# Fitting a minibinder to an HNH endonuclease

A helical tyrosine, offering both a ring to pack against and a hydroxyl for hydrogen bonding, marks this site on an HNH endonuclease from Bacillota.

Target: MENPLHGETTEYNDNRVSLYVGQNGKCSITGEQLQISNMETHHKVSRKDGGKDEYKNLTLIILDIHKLIHAVTEEVVQKYMNKVRKFIDAKNLIKLNKLRNLVGNCELYID

Starting minibinder, 68 residues: DESLFSLLRELLSDAEYARLRKRILRAMKKYYRRLQSGESREEAEEIFGDFKSPEERAVLYEVAAAFQ

The two are predicted to dock like this:
């Protein structure tokens, strides 16, 4: 069975569907439409750091935002920021930086 | 551009949209449990017939496609 929900708990899968509907099918950072090819389920506090699969610890984002959350070099940051820049206003930058802080990364700036 | 969720949100009151989202969520959870129990996508999609409008059913198909 080719189902992206395979191999995960019922809680995790239910919460992913709940997030999709709750986010109106859109990335929580950029507002862009989520599609199977660009959707990532992101743990705000990583499983490695003790984060669980509850609804409040998950969010749905596009791949480029997922890369940007974890980016640590200026080259990678610039690459992915350039891809999403038109969707990153001051409000969305605050949201992005909150997610970066939770995974231990420095805040990004516009200018 | 304009998502199916956004279209429904524009057509409905805030209360109607909130209730519709809960109905959609319950239907999709049931759909996925039927798939996990071994039903085909066609069989599980019979649940979508409980929704009266083409726009509502289109949202159900969108959610199904997002997690296939």
């Amino acid at each position: 069975m080719e189902n992206p929900l395979h191999g995960e708990t019922t809680e995790y899968n239910d919460n992913r569907v709940s997030l999709y509907v709750g986010q109106n099918g859109k990335c929580s950072i950029t507002g862009e439409q989520l599609q199977i090819s660009n959707m990532e389920t992101h743990h705000k506090v990583s499983r490695k750091d003790g984060g669980k699969d509850e609804y409040k610890n998950l969010t749905l984002i596009i791949l480029d935002i997922h890369k940007l959350i974890h980016a640590v070099t200026e080259e990678v940051v610039q690459k992915y920021m350039n891809k999403v820049r038109k969707f990153i206003d001051a409000k969305n930058l605050i949201k992005l930086n909150k997610l970066r802080n939770l995974v231990g990364n420095c805040e990004l700036y516009i200018d | 551009d304009e998502s199916l969720f956004s279209l429904l949100r524009e057509l409905l009151s805030d209360a109607e949209y909130a209730r519709l989202r809960k109905r959609i969520l319950r239907a999709m959870k049931k759909y996925y449990r039927r798939l996990q129990s071994g039903e085909s996508r066609e069989e599980a999609e019979e649940i979508f017939g409980d929704f009266k409008s083409p726009e509502e059913r289109a949202v159900l198909y969108e959610v199904a496609a997002a997690f296939q």

All structures and binding effects here are computed predictions, and none is measured.

That tyrosine, target Tyr20, meets binder Phe5 from helix 1 and Glu62, Val63, Ala66 and Phe67 from helix 4. Binder helix 2 runs along the target from Asp14 to Asn24. Each trial makes replacements in the current lead, the best binder so far.

## Trial 1: Ser3Val, Arg21Glu, Glu62Met

The predicted effect is strongly negative, so the starting design stays. Arg21 originally hydrogen-bonds to target Asn24 and the Val21 and Gly22 backbone, Glu62 bonds to target Tyr20 and Gln33, and Ser3 only grazes the surface. The variant cannot be placed reliably, but neither Glu21 nor Met62 seems suited to keeping those bonds.

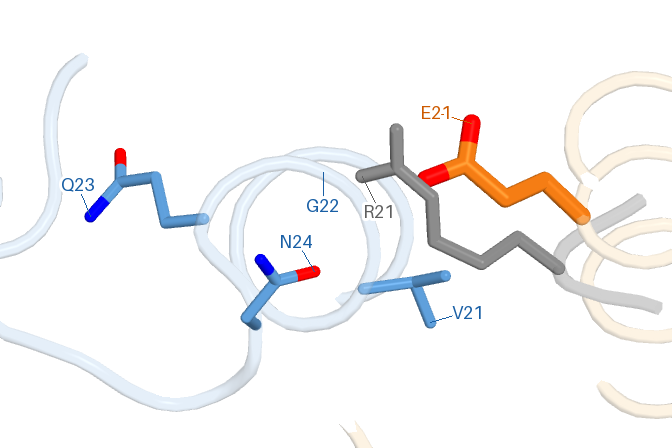
Arg21Glu near target Val21, Gly22 and Asn24, with the old side chain gray, the new one orange and target residues blue. In every panel, a dashed line is a polar contact in that particular model; a bond that most other predictions lack is treated as absent in the text.

## Trial 2: Leu4Ala, Tyr32Phe

This pair has a positive predicted effect and is carried forward. Phe32 keeps the packing against target Leu5 and Val17, while position 4 makes no lasting contact either way. Binder Tyr17 gains packing against target Asn24, and binder Ser6 loses its bond to target Lys26. Removing a hydroxyl may suit the nonpolar patch, though neither replacement is isolated.

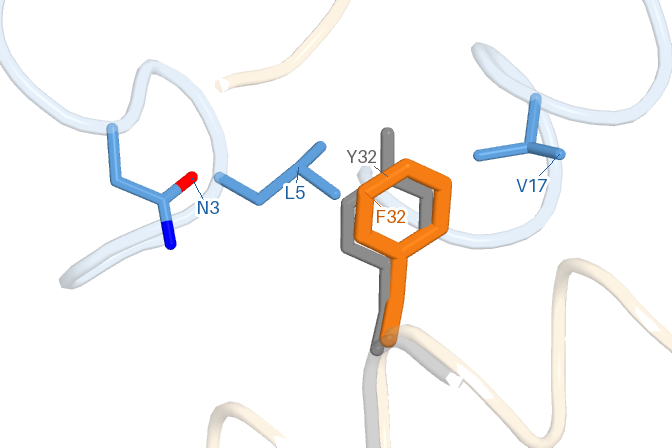
Tyr32Phe beside target Leu5 and Val17.

## Trial 3: Arg21Lys, Ser37Ala, Tyr61Arg

The predicted effect is positive, and all three join the current lead. Lys21 retains the contacts with target Val21 and Asn24 but drops the Gly22 bond. Positions 37 and 61 do not steadily engage the target, so contacts leave the gain unexplained.

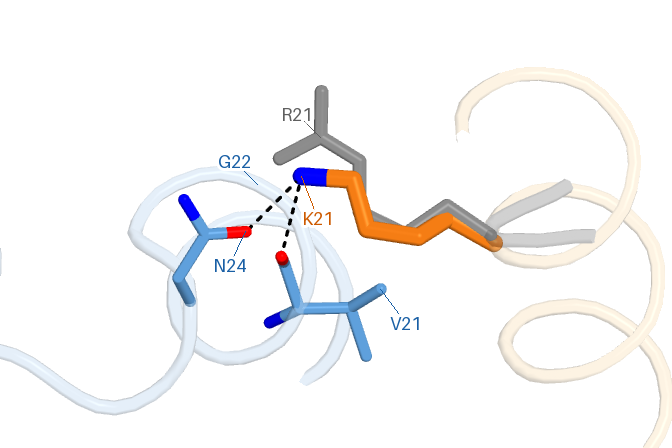
Arg21Lys with target Val21, Gly22 and Asn24.

## Trial 4: Tyr17Trp, Phe32Tyr

Here the prediction is negative. Tyr17 both bonds to and rests against target Asn24, whereas the bulkier tryptophan hardly reaches it. Tyr32 still meets target Leu5 and Val17, but binder Leu25 loses target Val21. The weakened Asn24 contact and the restored hydroxyl could both contribute.

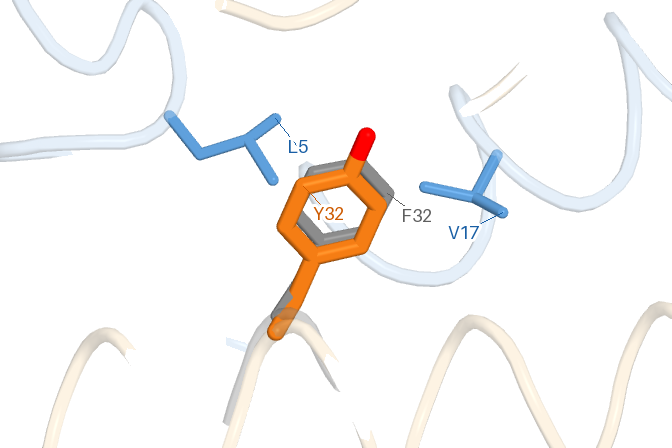
Phe32Tyr beside target Leu5 and Val17.

## Trial 5: Lys21Arg, Ala37Ser

Reverting these two has a strongly negative predicted effect. Arg21 recovers its bond to target Gly22 and position 37 still has no steady partner, so contacts do not explain the drop. Alanine generally favors helices more than serine does and may stabilize helix 2.

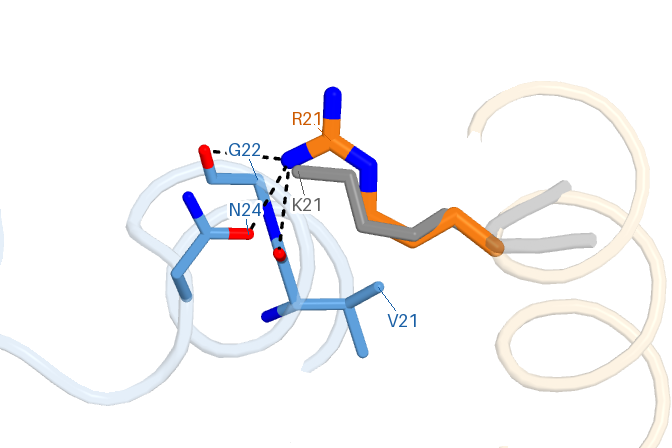
Lys21Arg with target Val21, Gly22 and Asn24.

## Trial 6: Leu25Ile, Phe67Tyr

The predicted effect is neutral, and the current lead stands. Both positions lose target Val17, and Tyr67 also gives up target Leu5 while bonding to the Arg16 backbone. New packing by binder Ile24 on target Val21, and binder Lys29 on Val17, may compensate.

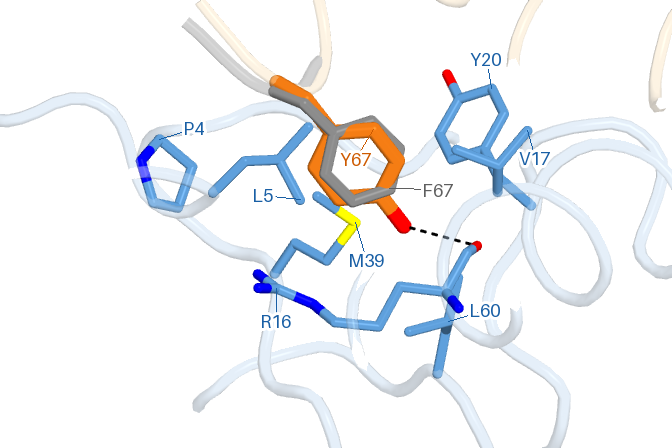
Phe67Tyr among target Leu5, Arg16, Val17, Tyr20 and Met39.

## Trial 7: Arg9Asn, Lys29Tyr, Glu62Leu

A strongly negative effect is predicted. In the current lead, Arg9 brushes target Asn24, Lys29 lies against target Asp14, and Glu62 bonds to target Tyr20 and Gln33. No trustworthy arrangement emerges for the variant. Plausibly, it suffers from losing those bonds and a positive charge beside Asp14.

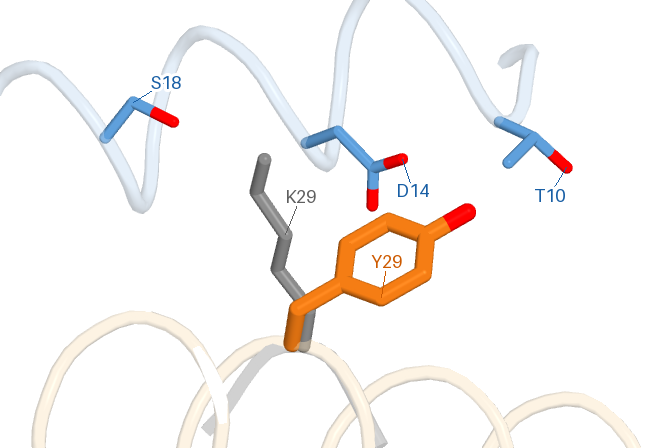
Lys29Tyr, overlaid on the earlier design's pose, near target Thr10, Asp14 and Ser18.

## Trial 8: Asp1Glu, Phe32Leu, Glu62Met

Together these give a negative prediction. Glu1 lacks the salt bridge that Asp1 makes to target Lys26, and Leu32 loses target Leu5 and only skims Val17. Met62 stays against target Tyr20 without either of glutamate's hydrogen bonds. Any of these losses could outweigh binder Met28's new contact with Val17.

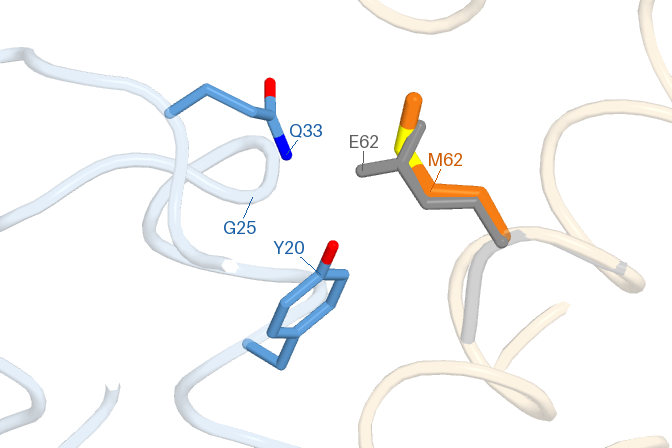
Glu62Met near target Tyr20 and Gln33.

## Trial 9: Lys21Arg, Leu25Thr

With a neutral predicted effect, this pair is set aside. Arg21 again adds the bond to target Gly22. The smaller Thr25 keeps target Ser18 but releases Val17 and Val21, which binder Lys29 and Ile24 respectively pick up; Lys29 also bonds to Ser18. Compared with trial 5, this suggests that either Ser37 is costly or Thr25 offsets a cost of arginine.

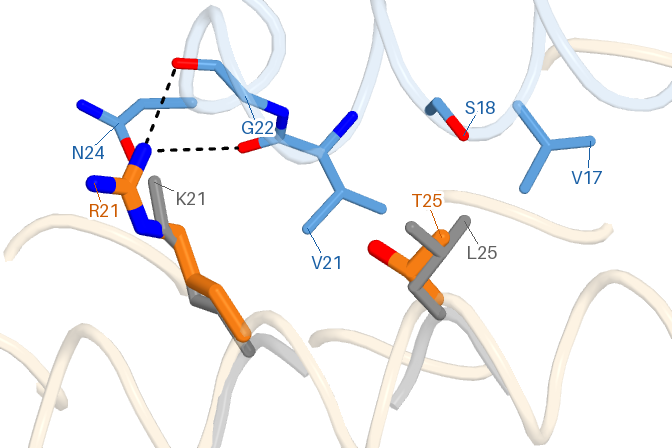
Lys21Arg and Leu25Thr with target Val17, Ser18, Val21, Gly22 and Asn24.

## Trial 10: Tyr17Phe, Phe67Leu

The prediction is essentially unchanged, and neither is kept. Phe17 rests against target Asn24 but has no hydroxyl to bond with it. Leu67 holds target Arg16, Val17, Tyr20 and Met39, losing Leu5. Binder Lys29 adds contacts with target Val17 and Ser18, perhaps balancing the losses.

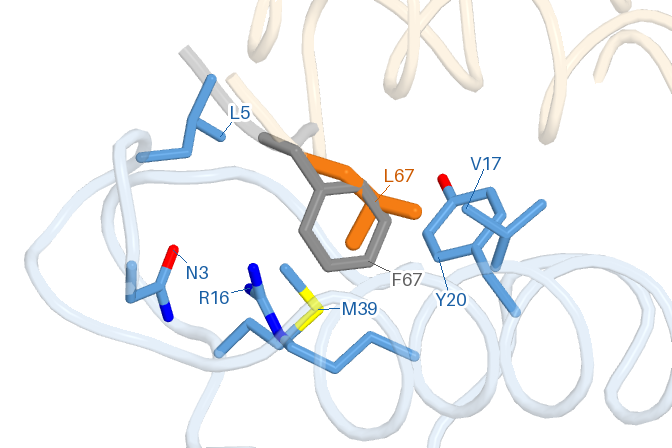
Phe67Leu among target Leu5, Arg16, Val17, Tyr20 and Met39.

## Trial 11: Phe32Tyr, Glu62Phe

These replacements have a strongly negative predicted effect. Phe62 touches target Tyr20 and Gln33 without hydrogen-bonding to either, suggesting that packing is a poor substitute there. However, Tyr32 also loses target Leu5, and binder Leu25 loses target Val21.

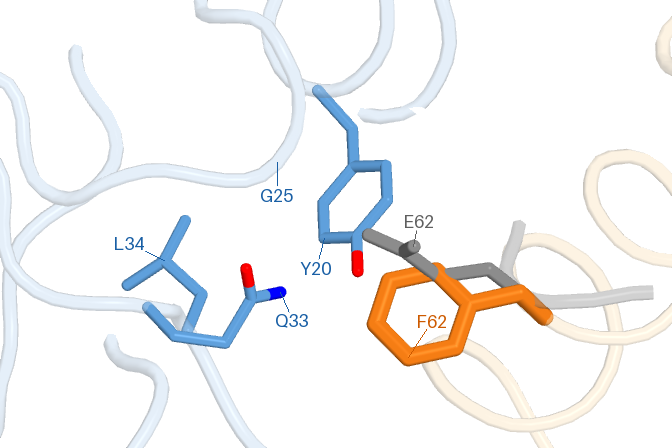
Glu62Phe near target Tyr20 and Gln33.

## Trial 12: Phe5Met, Lys29Arg, Glu62Ala

The prediction is strongly negative. Met5 keeps target Val21 and Asn24 but loses Tyr20 and Gly25, while Ala62 scarcely meets Tyr20 and makes no hydrogen bonds. Binder Lys21 also loses its bond to the Val21 backbone. Arg29 adds a bond to target Ser18, apparently too little to compensate.

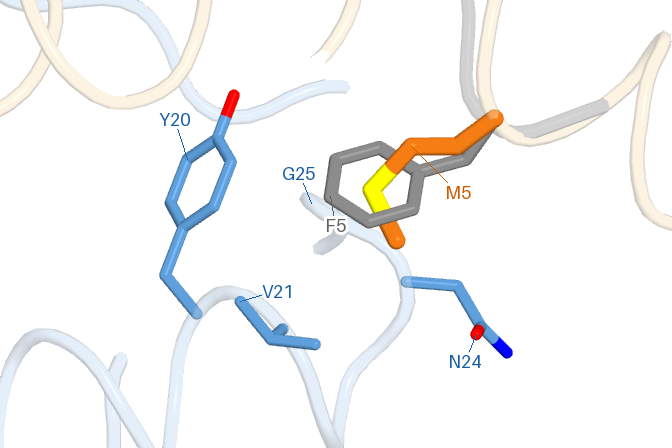
Phe5Met with target Tyr20, Val21, Asn24 and Gly25.

## Trial 13: Asp1Asn, Gln68Lys

Changing both ends has a neutral predicted effect, leaving the current lead in place. Uncharged Asn1 loses the salt bridge to target Lys26, and Lys68 settles against target Ile36, which glutamine only brushes. The changes may cancel, or these loop positions may matter little.

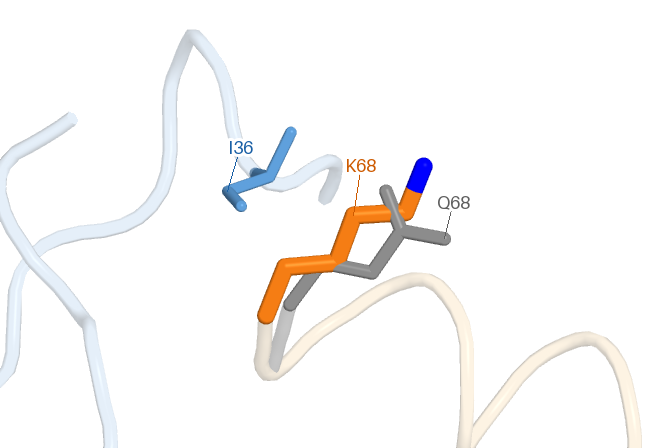
Gln68Lys beside target Ile36.

## Trial 14: Leu25Thr, Glu62Arg

The predicted effect is neutral, so neither is adopted. Arg62 reverses the charge yet keeps both packing and hydrogen bonding with target Tyr20, trading the Gln33 bond for one to the Leu34 backbone. Thr25 again retains only target Ser18 as binder Lys29 gains contacts. Hydrogen bonding may matter more than charge at position 62.

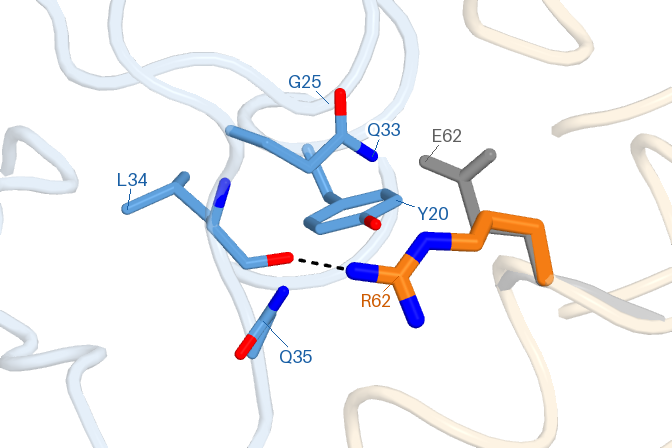
Glu62Arg near target Tyr20, Gln33 and Leu34.

## Trial 15: Tyr17Val, Arg33Tyr

A negative effect is predicted for this pair. The short Val17 of the binder no longer engages target Asn24, and Tyr33 gives up arginine's salt bridge to target Asp14. Helix 2 thus loses two polar attachments, either of which could explain the result.

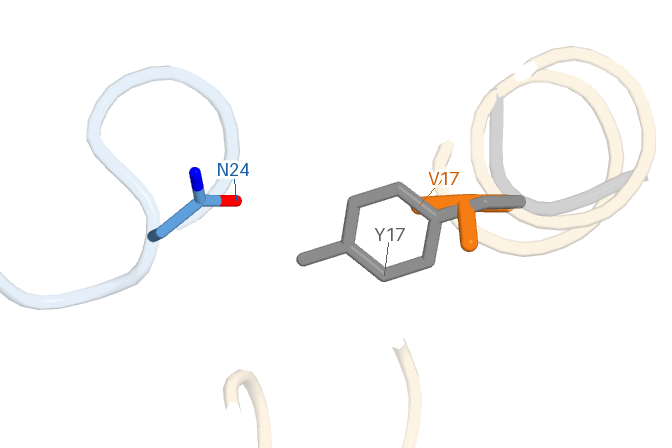
Tyr17Val near target Asn24.

## Trial 16: Leu25Thr, Phe67Leu

The predicted effect is positive, and both are kept. Thr25 releases target Val17 and Val21, Leu67 releases target Leu5, and binder Lys29 gains Val17 packing and a bond to target Ser18. Both replacements appear in earlier neutral trials, but here binder Tyr17, Lys21 and Glu62 all remain, which may let a benefit show.

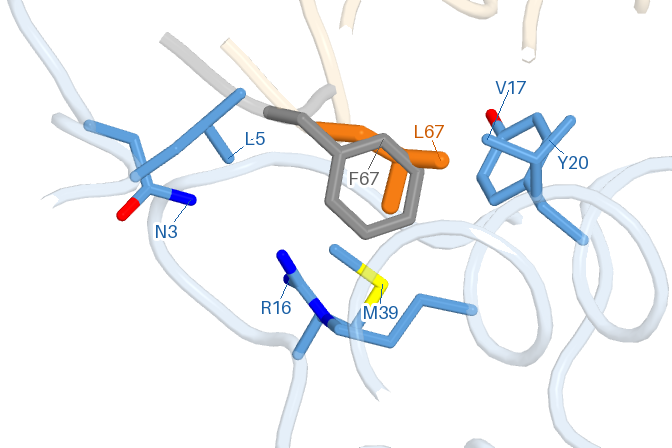
Phe67Leu with target Arg16, Val17, Tyr20 and Met39.

## The resulting design

The trial 16 design is the best overall, with predicted binding far better than at the start. It carries Leu4Ala, Arg21Lys, Leu25Thr, Tyr32Phe, Ser37Ala, Tyr61Arg and Phe67Leu.

Final sequence: DESAFSLLRELLSDAEYARLKKRITRAMKKYFRRLQAGESREEAEEIFGDFKSPEERAVLREVAAALQ

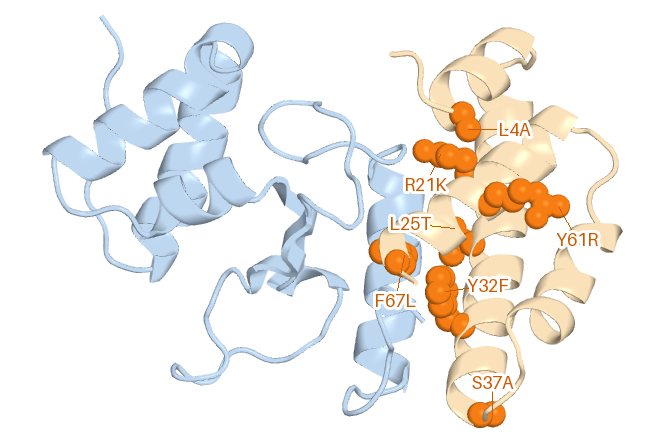
The final complex, with the target pale blue, the binder pale orange and side chains that differ from the start as orange spheres.

## What this target wants

The predictions favor surrounding target Tyr20 with nonpolar binder residues (Phe5, Val63, Ala66, Leu67) and a hydrogen-bonding partner at 62, where glutamate is retained and arginine appears tolerated.

On helix 2, they favor Tyr17 and Lys21 at target Asn24, Phe32 against target Leu5 and Val17, and positively charged Lys29 and Arg33 beside target Asp14. A small Thr25 joins Lys29 at target Ser18, while binder Gln36 bonds to target Asn13 and the Glu8 backbone.

Because replacements come in groups, individual preferences remain inferences. The clearest thing to avoid is a nonpolar residue at binder position 62. The predictions also disfavor combinations that lose the Asn24 or Asp14 contacts, replace Phe32, or restore Arg21 and Ser37 together.